# Side-chain swaps in an antibody against a ClpX-type ZB domain protein

The target is a ClpX-type ZB domain-containing protein from Phycisphaerae.

Target sequence: MNEENATPQDFLCDFCEACWGEDRPMVEGHRGSLICGRCLTLAFDALWNRGQGVPRPETEVCIMCLSPNDDPVWISPARDTARICKRCAKQSAVMLERDKDCGWKRPML

Starting antibody Fv, numbered sequentially along each chain: VH: QVQLVQSGAEVKKPGASVKVSCKASGYLSDDSQIHWVRQAPGQGLEWMGYIYPDDGEAKYNEKFKGKATMTSDTSASTAYMELSSLRSDDTAVYYCARFSEDTDVGLDYWGQGTTVTVSS VL: DIVMTQSPSTLSASVGDRVTITCKASQSVQSKLAWYQQKPGKAPKLLISDVTTLQSGVPSRFSGSGSGTEFTLTISSLQPDDFATYFCQQRLFTLWTFGQGTKLEIK

Here is the predicted structure of the unmutated complex.
Amino acid sequence: MNEENATPQDFLCDFCEACWGEDRPMVEGHRGSLICGRCLTLAFDALWNRGQGVPRPETEVCIMCLSPNDDPVWISPARDTARICKRCAKQSAVMLERDKDCGWKRPML
Amino acid sequence: QVQLVQSGAEVKKPGASVKVSCKASGYLSDDSQIHWVRQAPGQGLEWMGYIYPDDGEAKYNEKFKGKATMTSDTSASTAYMELSSLRSDDTAVYYCARFSEDTDVGLDYWGQGTTVTVSS
Amino acid sequence: DIVMTQSPSTLSASVGDRVTITCKASQSVQSKLAWYQQKPGKAPKLLISDVTTLQSGVPSRFSGSGSGTEFTLTISSLQPDDFATYFCQQRLFTLWTFGQGTKLEIK
């Protein structure tokens, strides 16, 4: 068993639990929260392209900013405790597009 | 403006422990982290981990788990790092430094460093 | 762990020289790459964030570049104040690592 080669599981997407890697870039929010590019594509499309955000439950917050703002949220179908607000989805998209190495682009209608 | 002021130099024998303090003055947001960085004599910088001083949540470099313990005292705006079971190769300068999740640029403010000397 | 490897370990140069220090990451760091300067007996100072962004008060002769796993710090015309040790750092997520450092010495 080679322990030096078992490291990629240290960083998991909070929205789908997939591992970080070159083909799965991520954005870090507050307190170490992570959204991967695939989940961000779904969240951005729902929140910004299709208007399919839902009202934030009053007792819960966006896990990326931890703020009780009034933005609609996207709730991960894989993990119903993982939600991202409309403004964080936009900010995360800007951050990931600025990364010259990952090639991620926000979805467009 | 943030200033980080660390406790003074320490001379210890092997097997002892030491607790280094890092007092912040100026603005620290709820999303600020205090990082600890080690530098052995004539060597490079080695990241040890960080703490959120407002609630004491900490993350460690695996190399230092069991060696270092990070704590904070929110009322005193002070972070602490304790080293246990000191060995001569723990001799180093220990820095604290601030990271802000809001500005997200890196370690932008540093303490002056605390020299810990471990000798027989 | 993401290993950061700097080259050269030591660089001798004269005032007015252009110098380049290289930093290689063992895997992509998504532009979370910073450069620090350290003078003897002093704490490190942040020079550059996010590969290319100069911090306030850093002279414009300093620049950063790179992508993927290879990054460079360039000083276009060395000044006496620039003789120091330089560190790169990846700060991707919660597991940060420094390069081993490059000592820039007067020739």

Every complex here is a model, and every binding outcome is predicted rather than measured.

## Around target W20 and R31

Would heavy T103→S + light Q30→N give the antibody a weaker or a stronger hold on the target? Weaker, by prediction. Light Q30 hydrogen-bonds to target W20 and the M26 backbone, which the shorter asparagine may not reach. Heavy T103 has no stable contact. The mutant cannot be placed reliably, so this explanation is tentative.

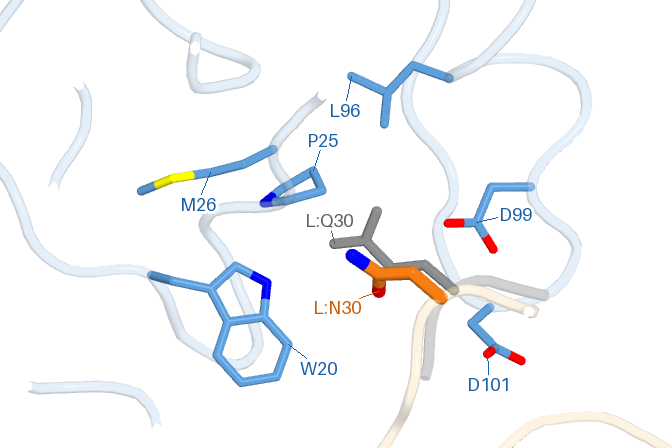
Light Q30→N near target W20, M26 and D99, with the old side chain gray, the new one orange and target residues blue. Here and below, any dashes link polar atoms that lie close in one sampled model; the description keeps to bonds found in a majority of the models.

Is heavy D31→S + heavy Y52→F + light S28→N + light L95→F harmful to binding? Yes, predicted binding falls sharply. Heavy D31, heavy Y52 and light L95 originally meet target H30, R31 and F11, respectively. Without a dependable mutant structure, no single swap can be blamed.

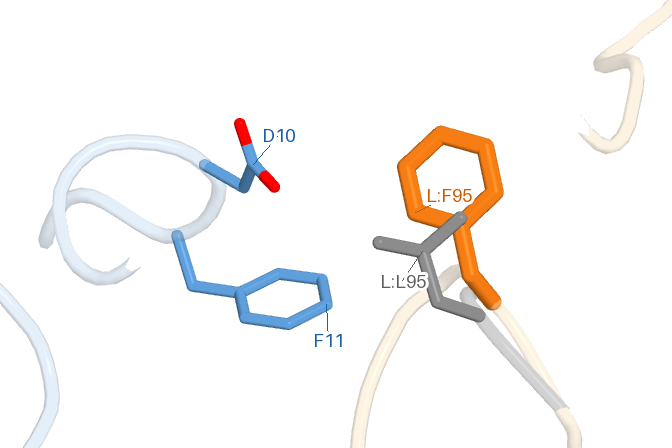
Light L95→F overlaid on the earlier pose, beside target D10 and F11.

Does light L92→Y + light F93→W weaken or strengthen binding? It greatly weakens predicted binding. Light F93 nestles among target F11, W20, M26, E28 and L34, while light L92 rests against W20. Larger rings may crowd this mostly hydrophobic patch, though their placement is uncertain.

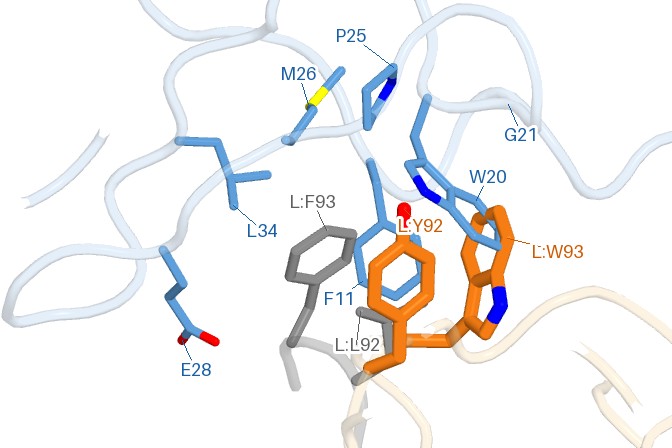
Light L92→Y + light F93→W overlaid on the earlier pose, among target F11, W20 and L34.

How does heavy Y52→N + light D50→E + light F93→Y + light L95→Y compare with the working design, still the starting sequence? It is predicted to bind far more weakly. No trustworthy pose emerges, but added hydroxyls near target F11 or the lost ring against target R31 could be costly.

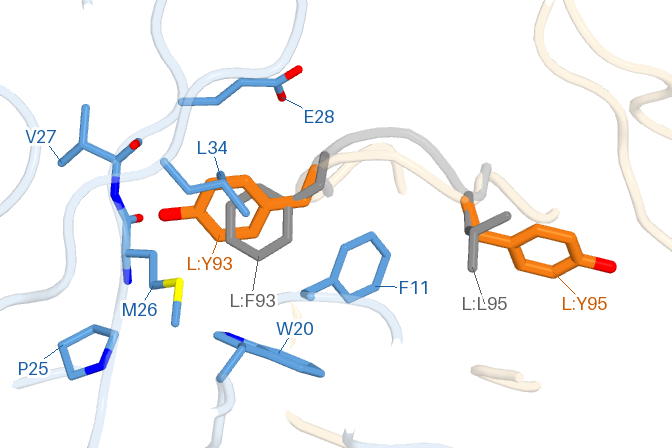
Light F93→Y + light L95→Y overlaid on the earlier pose, near target F11, W20 and M26.

Would heavy Y52→N + heavy E101→Y + light S28→D + light Q30→L help or hurt? It hurts predicted binding badly. Leucine cannot make light Q30's side-chain hydrogen bonds, and heavy E101's bonds to target H30 and R31 are also at risk. The new contacts remain unresolved.

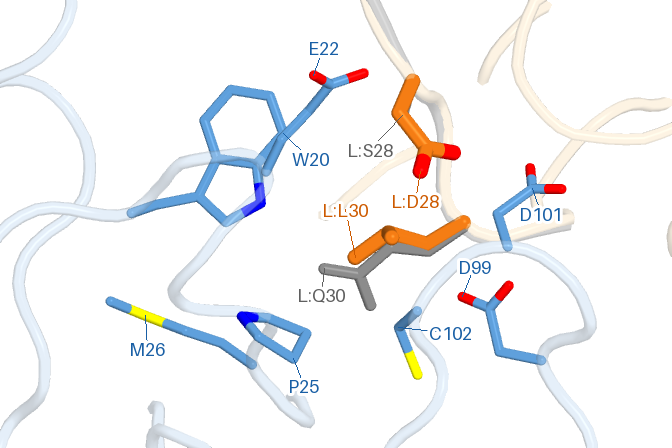
Light S28→D + light Q30→L overlaid on the earlier pose, near target W20, E22 and D101.

## The light loops and target D99 and D101

Is heavy E57→D + light L33→R deleterious? No, predicted binding improves greatly, and this becomes the working design. Light L33 has no stable contact, whereas the long, positive arginine forms a salt bridge with target D101. Light V29 also gains packing against target W20. Shortening heavy E57 loses its bridge to target R31, so the arginine is the likelier source of the gain, though neither swap is tested alone.

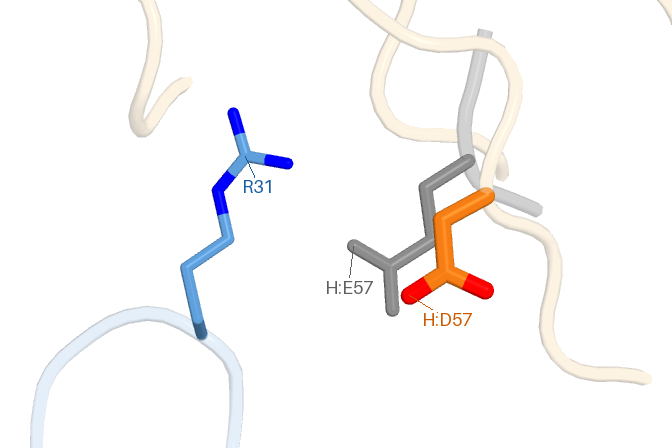
Heavy E57→D beside target R31.

Does heavy E101→Q + heavy D102→Y + light S31→H + light F93→I strengthen or weaken binding? Modelled binding is much weaker. Light I93 keeps target F11 and L34 but loses W20, M26 and E28, and heavy Q101 gives up the bond to target H30. New hydrogen bonds from light H31 to target D99 and D101 apparently cannot compensate.

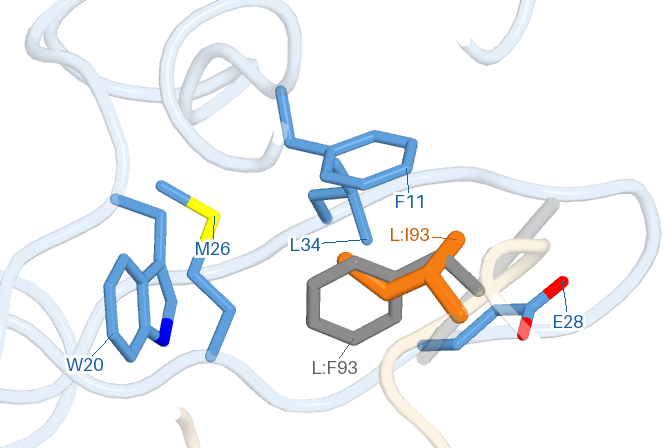
Light F93→I among target F11, W20, M26, E28 and L34.

How does heavy T103→S + light V29→I + light Q30→N + light V51→T compare with the working design? It is predicted to bind more tightly, and all four swaps carry forward. Light I29, one carbon larger, reaches target P8 as well as W20. That may offset the hydrogen bonds lost at light 30, where asparagine only grazes target D99 and D101. The other two positions make no lasting contact. The first mutant's unfavorable pair is included here, so the surrounding sequence seems to matter.

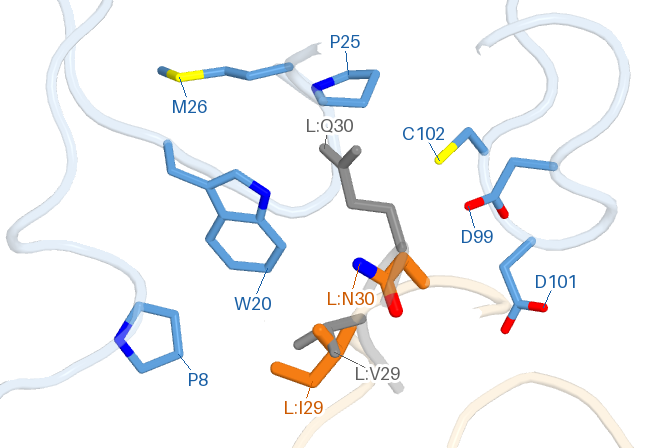
Light V29→I + light Q30→N near target P8, W20, M26 and D99.

## Light CDR1 and target P8

Would heavy D55→E + light I29→V make a better or worse binder? A worse one, the prediction says. Heavy E55 preserves the salt bridge to target R31, but light V29 loses target P8 and only brushes W20. This suggests that isoleucine's extra reach is useful.

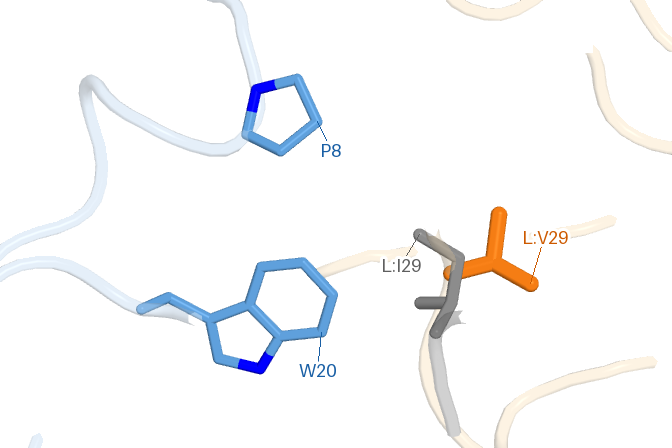
Light I29→V beside target P8 and W20.

Does heavy S100→D + light I29→S harm binding? Yes, the predicted loss is large. Small, polar light S29 trades packing against target P8 and W20 for a hydrogen bond to E22 and contact with C102, and the pose shifts. Heavy 100 has no stable contact either way, though an indirect effect is possible.

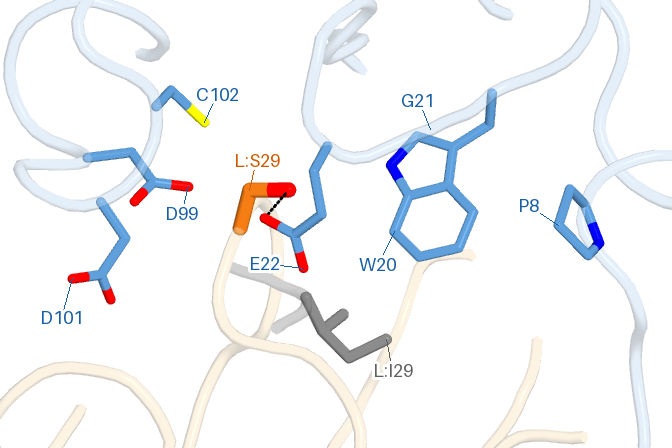
Light I29→S near target P8, W20, E22 and C102.

Does heavy D30→F + light N30→Q + light R33→N + light L95→M loosen or tighten binding? It loosens considerably in the model. Light Q30 recovers its hydrogen bonds, but the salt bridge to target D101 disappears, as does light 95's packing against target A6, T7, P8 and F11. Heavy 30 loses its backbone bond to target R31, and the antibody shifts.

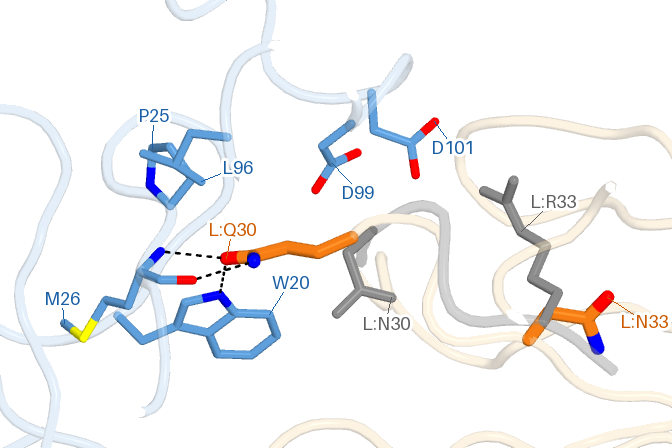
Light N30→Q + light R33→N near target W20, M26 and D101.

How does heavy Y52→W + light N30→H fare against the working design? Its computed binding is far weaker. Heavy W52 still lies against target R31, and light H30 gains a hydrogen bond to target D99, so local contacts do not explain the drop. The larger rings may displace the antibody, which moves and loses bonds to target A6 and Q9.

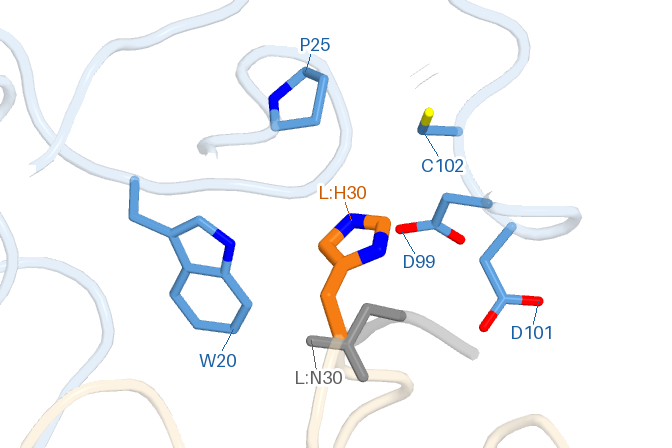
Light N30→H near target D99, D101 and C102.

## Light CDR3 and heavy CDR2

Would heavy D55→E + light F93→E improve or worsen binding? Predicted binding is far worse. There is no reliable pose, but replacing a phenyl ring with a negative charge among hydrophobic residues, next to target E28, is plausibly expensive.

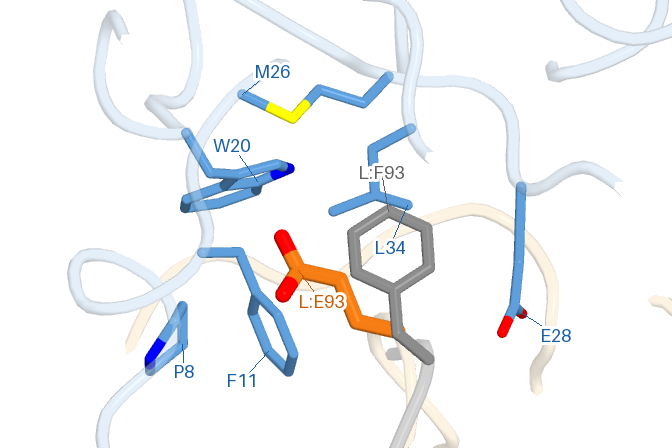
Light F93→E overlaid on the earlier pose, among target F11, W20, E28 and L34.

Is light I29→S + light L92→F detrimental? Yes, modelled binding weakens. Light F92 touches the same target residues as the leucine: P8, F11 and W20. Light S29 leaves target P8 and W20 for D101 and C102, again suggesting a cost from lost hydrophobic packing.

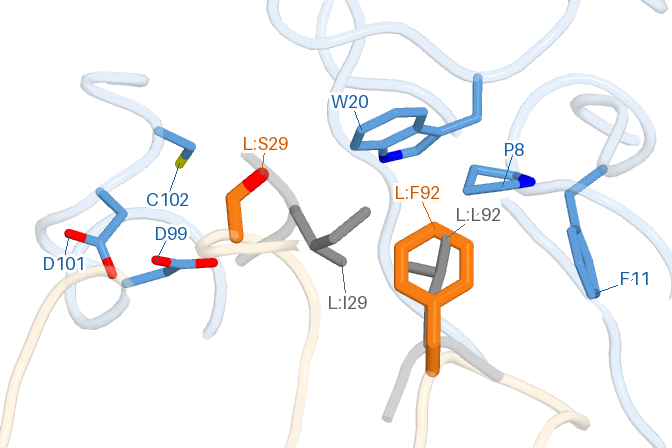
Light I29→S + light L92→F near target P8, F11, W20 and D101.

Does heavy S32→D + heavy D57→E + heavy S100→D + light R33→L weaken or strengthen binding? It is expected to weaken it greatly. Leucine cannot keep the salt bridge to target D101, while none of the three heavy positions has a stable contact to lose. The added negative charges could also matter, and the mutant's placement is uncertain.

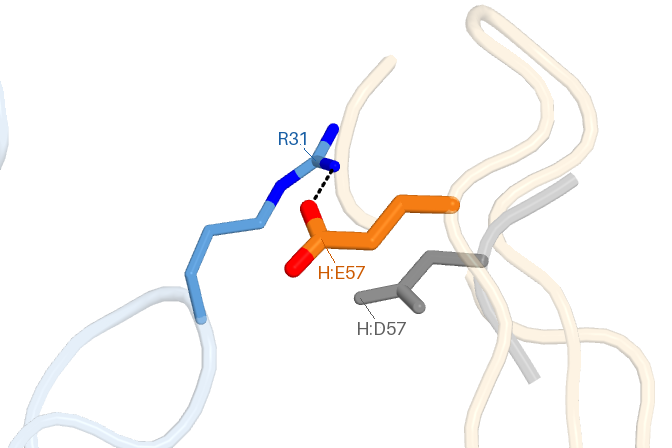
Heavy D57→E beside target R31.

How does heavy L28→I + heavy D55→S + heavy S100→D + light N30→Q compare with the working design? It is predicted to bind more weakly. Heavy S55 reduces a salt bridge with target R31 to a hydrogen bond. Light Q30 regains its bonds to target W20 and M26, but light Q27 loses its bond to target Q9. Heavy 28 and 100 remain without lasting contacts.

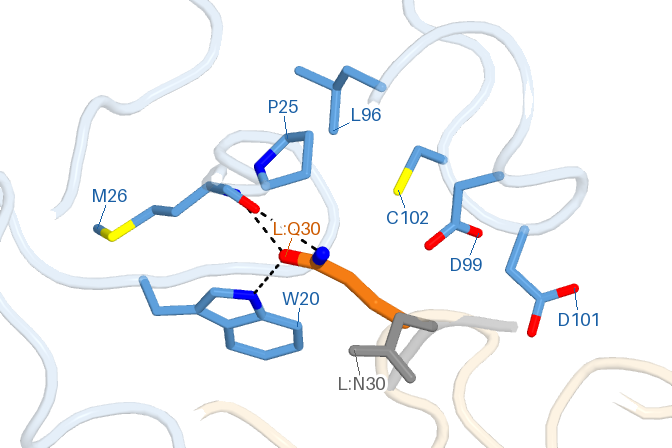
Light N30→Q near target W20, P25 and M26.

Would heavy D31→Q + light F93→M leave the antibody worse at binding its target, or better? Much worse, by prediction. Heavy Q31 turns a glancing contact with target H30 into a hydrogen bond, but light M93 loses target W20 and M26. Flexible methionine seems a poor substitute for a broad, flat ring.

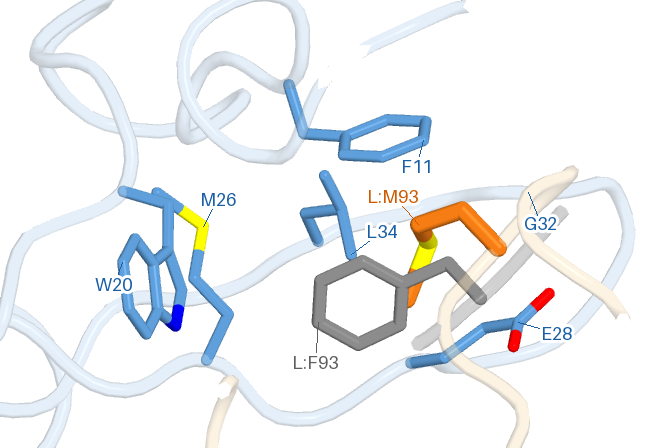
Light F93→M among target F11, W20, M26 and L34.

## The whole interface

The best design carries heavy E57→D + heavy T103→S + light V29→I + light Q30→N + light L33→R + light V51→T. It is predicted to bind far better than the start, with a confidently modelled interface.

Its sequence: VH: QVQLVQSGAEVKKPGASVKVSCKASGYLSDDSQIHWVRQAPGQGLEWMGYIYPDDGDAKYNEKFKGKATMTSDTSASTAYMELSSLRSDDTAVYYCARFSEDSDVGLDYWGQGTTVTVSS VL: DIVMTQSPSTLSASVGDRVTITCKASQSINSKRAWYQQKPGKAPKLLISDTTTLQSGVPSRFSGSGSGTEFTLTISSLQPDDFATYFCQQRLFTLWTFGQGTKLEIK

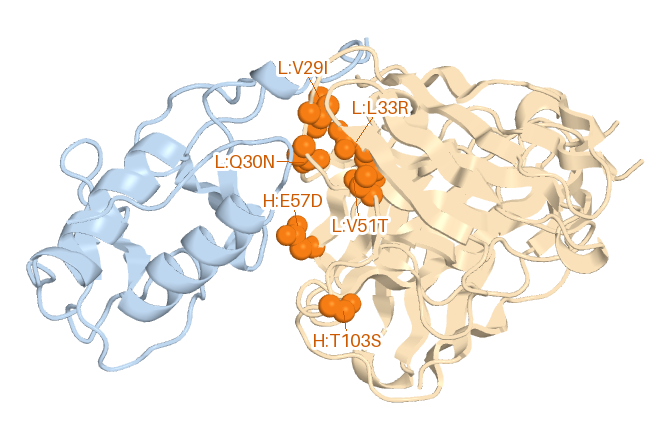
The final complex, with the target pale blue, the binder pale orange and side chains that differ from the start as orange spheres.

Because swaps always come in groups, preferences at single positions are inferences. The predictions favor a closely fitted hydrophobic surface over target P8, F11 and W20, built from light I29, L92, F93 and L95. Around it, they favor complementary charges: light R33 for target D101, and heavy D54 and D55 for target R31, which also rests against heavy Y52's ring. Polar side chains complete the interface, with light Q27, light S31 and heavy E101 hydrogen-bonding to target Q9, D99 and H30, respectively.

The predictions argue against replacing light F93, shrinking light I29, removing light R33, or enlarging heavy Y52 and light N30 together. They also discourage trading packing for an extra hydrogen bond, since several mutants gain one and still fare worse.